The target is the exosporium leader peptide from Bacillaceae.

Target sequence: MVTVKSFSFNEAAIGSFSLPLTLPAGQEFFLTSIIASNIAPGDQLKFDGTIGWSVNAVLPGLAELIIRIRRGSSTGPVVFETSDNLFLSVNLGGSLLGNITTSVNHAEIAQVGTPTSETYFLTARFQNLLNIGTTSIVGPVHFSGTVYGP

Starting nanobody, numbered sequentially along the chain: QVQLVESGGGLVQAGGSLRLSCAASGRTFSLKAMGWFRQAQGKEREFVATIFLSQGNTYYTNSVKGRFTISRDDATNTVYLQMNSLKPEDTAIYYCAARRSDSVLGQRSSEKYDYWGQGTQVTVSS

Backbone model:
């Protein structure tokens, strides 16, 4: 039987003062972080995240959100990366609006030499598509980390 | 261990300009973002602008976009708010704030800022 040794999360809900937030494409932004506590060598770590995002565009194209989990700092080693996409096509007479909620999951075995706590950082980067328009984090943003021991 | 000192407030007629300054001292290497909030008589403190010190990206509340510009001088640890085309509704105490996080979430929330100045009054007459 595995035991939960630590659980933490952070959230920015839809409608919170932090959201929606327009972010320029091409730059990586730190969204939120969690602290994983009581990590011993060989413990299992599980991370879960949810990011709601949107694109409001004037031309058809592919919009991509790249999501990373980094260890130690907002620029630290990447321990997990994934991406999600919206394809925007135009109909007569309108702007293109796409919304999607992206979920991320990651598990790893702790590679620490001595028991410790560690901060993990959720980051996002919109891929720059020429004339794609406005890219935004609209929420929710939720990030959790769980430490499992024996 | 960070002190913030604002200056540049005062009385100005509508349509005029002011430039606010915020000098940071102490353990300033820990700061990741600096910004401005304002509080009008009888209202809650509201977000005005922020600048992220590493990337230089800036954010503004909608009512000041195009009129206010936040900037910084790395050499002097000073952040500026250039306020143009001032309106009577811009009348408030303006507070400088600084935070140790570079997260883009929470930048508009006053409770997410670690250090605060004492405020400088800006009064815009009609």
């Amino acid at each position: 039987m595995v035991t939960v040794k630590s659980f933490s999360f952070n959230e920015a809900a839809i409608g919170s003062f932090s959201l929606p937030l327009t972010l320029p494409a091409g730059q990586e932004f730190f969204l939120t972080s969690i602290i994983a506590s009581n990590i011993a060598p060989g413990d299992q770590l599980k991370f879960d995240g949810t990011i709601g995002w949107s694109v409001n565009a004037v031309l058809p194209g592919l919009a991509e959100l790249i999501i990373r989990i980094r260890r130690g700092s907002s620029t630290g080693p990447v321990v997990f990366e994934t991406s999600d996409n919206l394809f925007l096509s135009v109909n007569l007479g309108g702007s293109l609006l796409g919304n999607i909620t992206t979920s991320v999951n990651h598990a790893e075995i702790a590679q620490v030499g001595t028991p410790t706590s560690e901060t993990y950082f959720l980051t996002a980067r919109f891929q720059n598509l020429l004339n794609i328009g406005t890219t935004s984090i609209v929420g929710p943003v939720h990030f959790s980390g769980t430490v499992y021991g024996p | 261990q960070v002190q913030l000192v604002e200056s540049g407030g005062g009385l100005v007629q509508a349509g005029g300009s002011l430039r606010l300054s915020c000098a940071a001292s102490g353990r300033t290497f820990s700061l990741k973002a600096m910004g401005w909030f304002r509080q009008a008589q009888g209202k809650e403190r509201e977000f005005v602008a922020t600048i992220f010190l590493s990337q230089g990206n800036t954010y503004y509340t909608n009512s000041v976009k195009g009129r206010f510009t936040i900037s910084r001088d790395d050499a002097t640890n000073t952040v500026y708010l250039q306020m143009n085309s001032l309106k009577p509704e811009d009348t408030a105490i303006y507070y400088c704030a600084a935070r140790r996080s570079d997260s883009v979430l929470g930048q508009r929330s006053s409770e997410k800022y670690d250090y605060w100045g004492q405020g400088t009054q800006v009064t815009v007459s009609s």

All structures and outcomes here come from comparing computed interfaces, not from measurements.

## Mutant 1

With Q107M, R108F and S110R in CDR3, predicted association is strongly favored over the starting design, making this mutant the incumbent. R108 hydrogen-bonded to the backbone of target P20, whereas F108 rests against target L21 and T22. M107 only grazes target L21 and L23, and position 110 makes no lasting contact either way. In CDR2, N57 gains contacts with target Q27 and E28, and Y59 trades target L21 for P24. An aromatic ring plausibly suits this largely nonpolar loop, although the three edits share the credit.

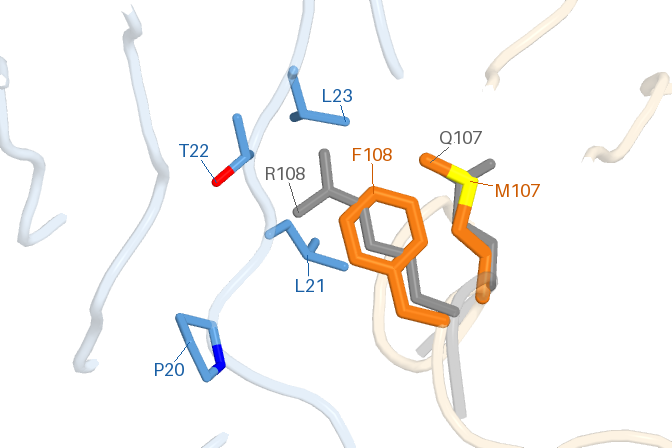
R108F and Q107M beside target P20 to L23, with the old binder overlaid on the new pose (old side chains gray, new orange, target blue). Here and below, any dashes link polar atoms that lie close in one sampled model; the text follows the consensus of the predictions, so the two can differ.

## Mutant 2

The predicted effect of S103M and L105I, both in CDR3, is reduced engagement relative to the incumbent. M103 lies along target F30, L31 and T32 but gives up serine's hydrogen bonds to that strand's backbone. I105 gains a backbone hydrogen bond with target L31, yet loses leucine's contacts with target S18 and L19. The new contacts apparently do not repay these losses and those in CDR2.

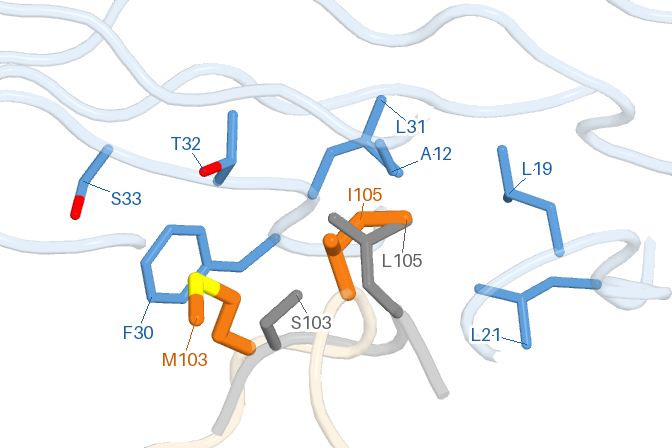
L105I and S103M near target A12, L19 and F30 to S33.

## Mutant 3

Owing to S103N and S109Y in CDR3, the modelled complex weakens greatly. N103 keeps the hydrogen bond to the backbone of target L31 but loses the one to F30. Y109 leans on target F17 and S18, sacrificing serine's bond to the F17 backbone, and the binder shifts. Both serines may fit because a short side chain can hydrogen-bond to the target's backbone at close range.

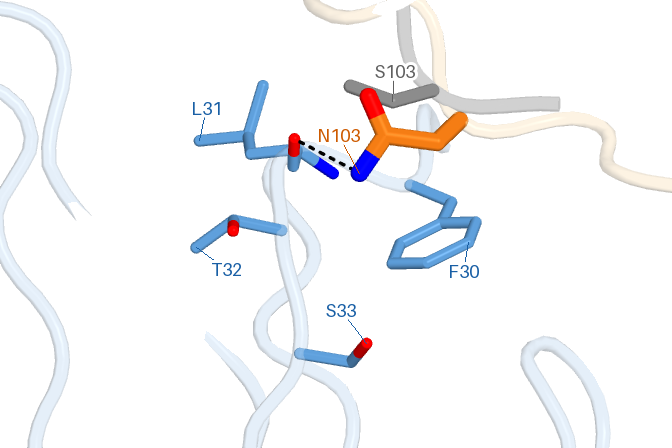
S103N beside target F30 to S33.

## Mutant 4

The D102Q, F108H form, edited in CDR3, is predicted to grip the target far less tightly. Q102 stays against target F30 and adds a hydrogen bond to target S74. The smaller, more polar H108 keeps target L21 but loses T22, while N57 lets go of target Q27 and E28. Poorer coverage of the loop may outweigh the extra bond.

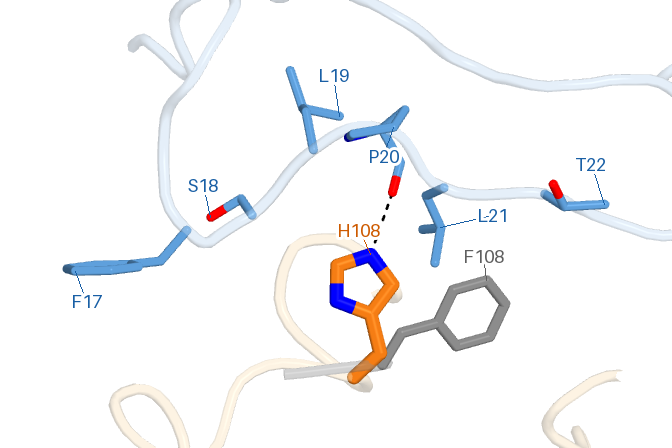
F108H beside target F17 to T22.

## Mutant 5

After T58Y in CDR2 and L105I in CDR3, the binder is expected to bind more loosely. T58 only brushed target Q27, and Y58 finds no stable partner. L105 touched target A12, S18, L19 and L31, but I105 retains just L31, and nearby binder contacts with target F17 and S18 disappear. As in mutant 2, isoleucine, which branches closer to the backbone, seems to fill this site less well.

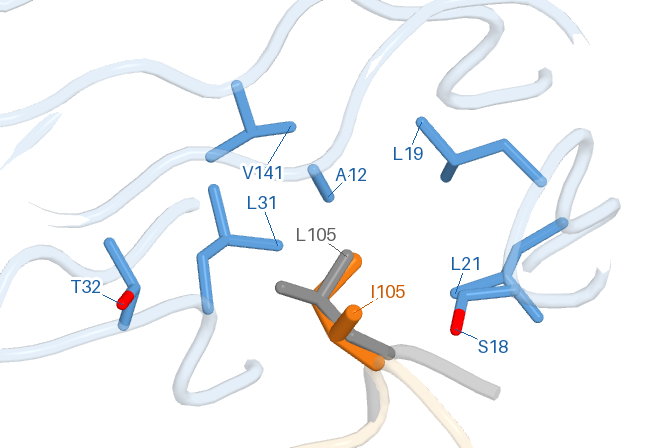
L105I among target A12, S18, L19, L31 and V141.

## Mutant 6

As for N57H in CDR2 with D102A and L105E in CDR3, the prediction is much weaker binding. No reliable pose emerges, so the new contacts are unknown. Previously, N57 engaged target Q27 and E28, and D102 lay against target F30. Putting a charge in L105's mostly hydrophobic site is a plausible cost, though not one tested alone.

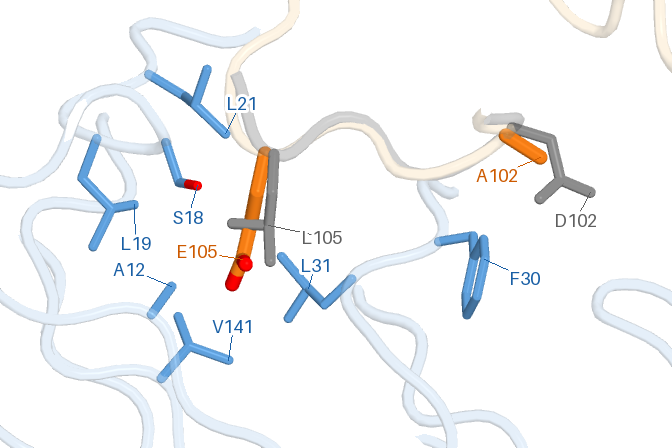
L105E and D102A overlaid on the earlier pose, near target A12, L19, F30 and L31.

## Mutant 7

For the binder carrying F29S in CDR1 and K112G in CDR3, predicted association is favored, and it becomes the incumbent, keeping mutant 1's edits. Binder position 29 has no persistent target contact before or after. K112 rested on target F17, which G112 scarcely reaches. The contacts do not explain this gain.

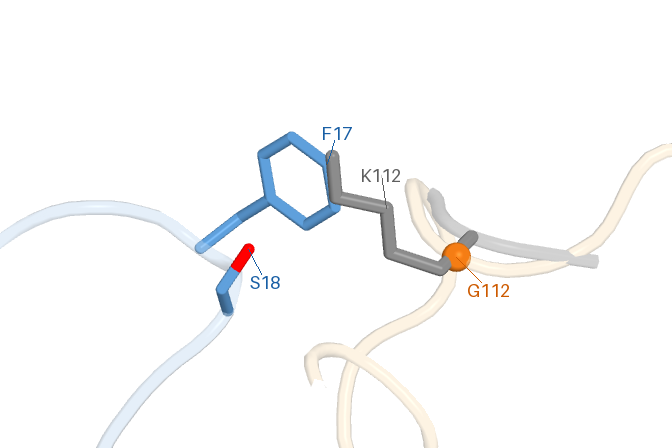
K112G beside target F17 and S18.

## Mutant 8

The computed effect of S103R, V104P and G106A in CDR3 is sharply reduced engagement, with no dependable pose. In the incumbent, V104 nestles against target L21 and F29 and shares a backbone hydrogen bond with target F30. Proline lacks an amide hydrogen and restricts the backbone, so it could disrupt that pairing. Arginine also removes S103's hydroxyl, and alanine adds bulk where G106 bonds to the backbone of target S18.

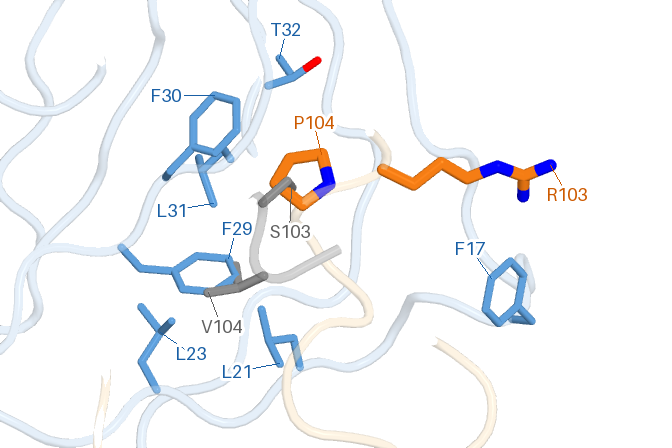
V104P and S103R near target L21 and F29 to T32.

## Mutant 9

Owing to N57S in CDR2 with G106D and S109D in CDR3, the predicted complex weakens substantially. S57 loses hold of target Q27, and D106 loses the backbone bond with target S18. D109 merely skims target F17 and S18, without serine's hydrogen bond. The pose moves, and Y59 leaves target L23 and P24. Two carboxylates may be poorly accommodated against this uncharged loop.

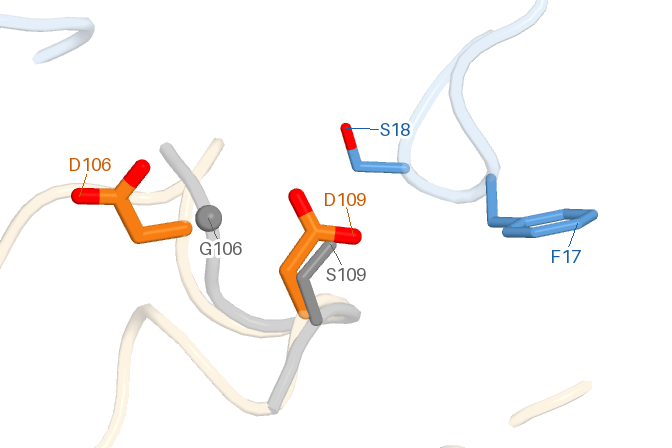
S109D and G106D beside target F17 and S18, with the old binder overlaid on the new pose.

## Mutant 10

The V104W, G106N form is predicted to grip far less tightly, and its placement is uncertain. Both CDR3 positions previously paired backbone to backbone with the target, at F30 and S18 respectively. Such bonds need a close approach, which larger side chains could obstruct.

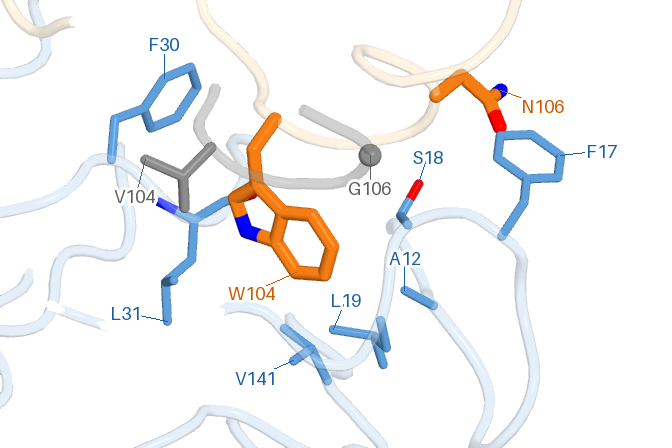
V104W and G106N near target F17 to L19, F30 and L31.

## Mutant 11

After S101P and D102E in CDR3, expected binding is much looser, and no trustworthy pose is found. S101 had no regular target contact, while D102 touched target F30. Proline might distort the loop leading into S103 and V104, but the longer glutamate could also be responsible.

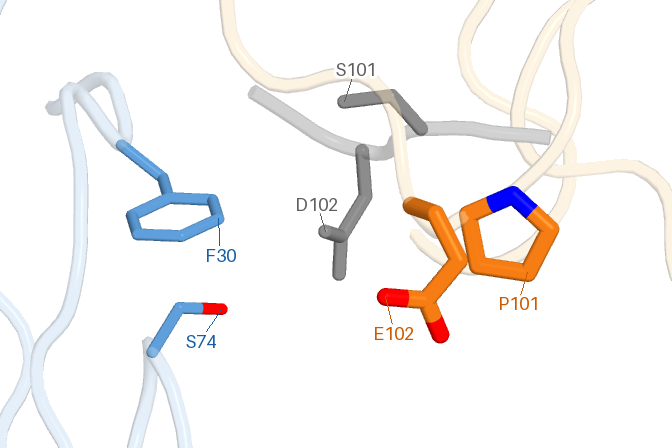
D102E and S101P overlaid on the earlier pose, near target F30 and S74.

## Mutant 12

As for L105F, G106N and E111D in CDR3, predicted binding is far weaker, without a settled pose. Phenylalanine may be too bulky for leucine's site between target A12, L19 and L31, and aspartate shortens a side chain that reached target F17. However, G106N is also present, so neither can be blamed individually.

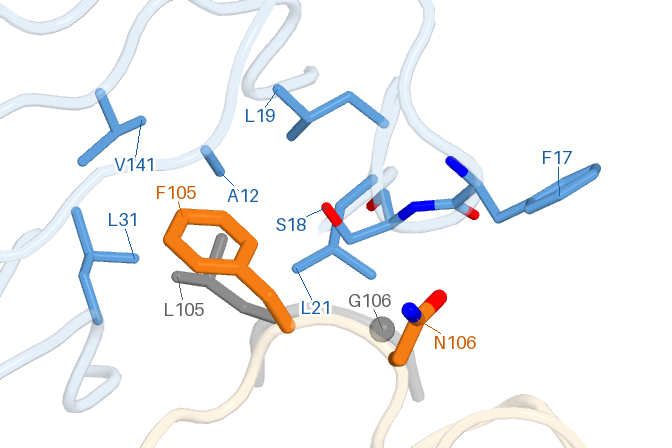
L105F and G106N near target A12, F17 to L19 and L31.

## Mutant 13

With N57Y in CDR2 and G112M in CDR3, predicted association is disfavored relative to the incumbent. Y57 contacts target Q27 as asparagine did, and M112 restores the contact with target F17 that glycine largely gave up. The contacts leave the decline unexplained, but as in mutant 7, the design touching more of F17 from position 112 fares worse.

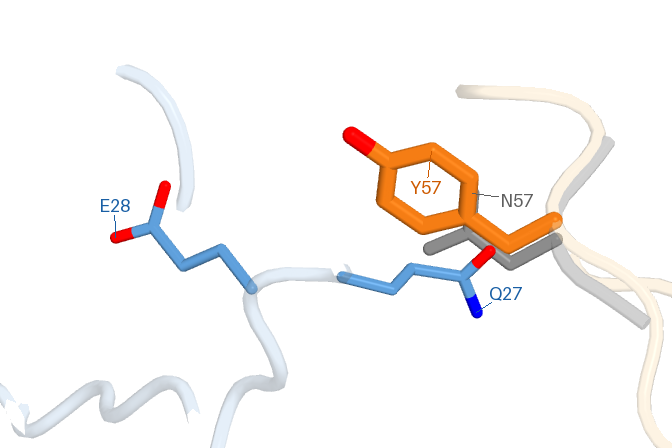
N57Y beside target Q27 and E28.

## Mutant 14

The predicted effect of Q55G in CDR2 and F108R in CDR3 is greatly reduced engagement. Glycine removes only a faint contact with target T75. Arginine, the starting residue at 108, touches target L21 but misses T22, as histidine did. This supports the inference that phenylalanine contributed to mutant 1's gain, though Q55G may matter too.

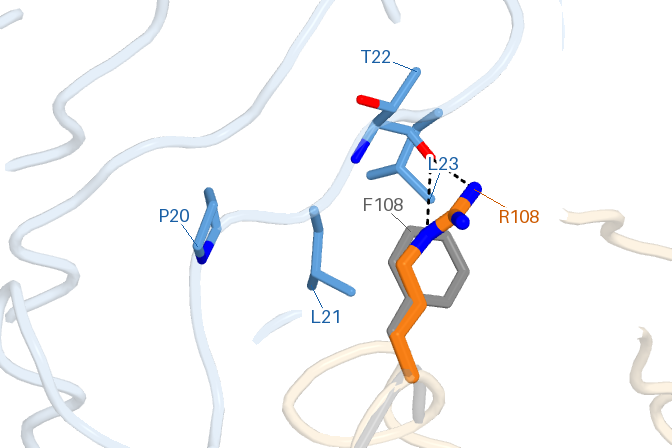
F108R beside target P20 to L23.

## Mutant 15

Owing to G106N and E111V in CDR3, the modelled complex weakens severely and has no well-defined pose. E111 lay against target F17, which the shorter valine might not reach. Every mutant replacing G106 fares much worse, suggesting that pairing with target S18 needs glycine's small size or flexibility, although each carries other edits.

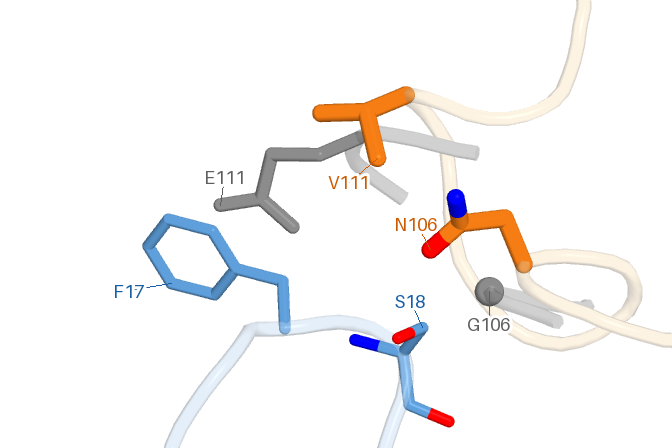
G106N and E111V beside target F17 and S18.

## What the target wants

The best predicted design is mutant 7, far ahead of the start and with a confidently modelled interface. It carries F29S, Q107M, R108F, S110R and K112G.

Final sequence: QVQLVESGGGLVQAGGSLRLSCAASGRTSSLKAMGWFRQAQGKEREFVATIFLSQGNTYYTNSVKGRFTISRDDATNTVYLQMNSLKPEDTAIYYCAARRSDSVLGMFSREGYDYWGQGTQVTVSS

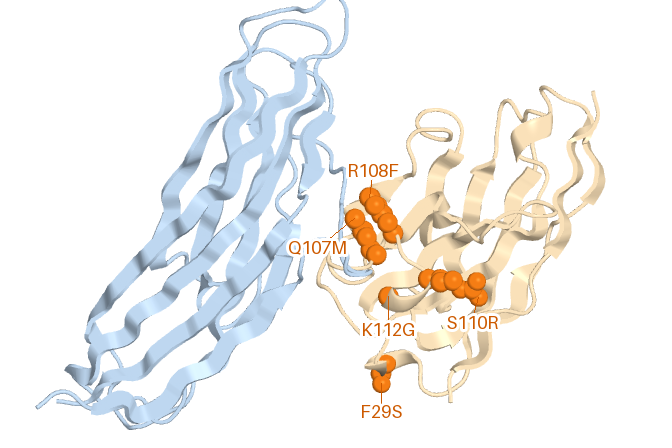
The whole final complex, with the target pale blue, the binder pale orange and side chains changed from the start as orange spheres.

The predictions favor a CDR3 that fits closely against the target's F29 to L31 strand and its F17 to T22 loop. Small binder residues supply hydrogen bonds to the target's backbone: S103 to F30 and L31, G106 to S18, and S109 to F17. Hydrophobic binder residues supply the packing: V104 against target L21 and F29, with a backbone bond to F30; L105 among target A12, S18, L19 and L31; and F108 over target L21 and T22.

Around this core, the favored binder keeps D102 on target F30, E111 on target F17, N57 on target Q27, and Y59 on target L23 and P24. Because edits always come in groups, individual preferences remain inferences. The predictions argue against any side chain at 106, enlarging the serines at 103 and 109, proline at 101 or 104, tryptophan at 104, replacing L105, and polar or charged substitutes for F108.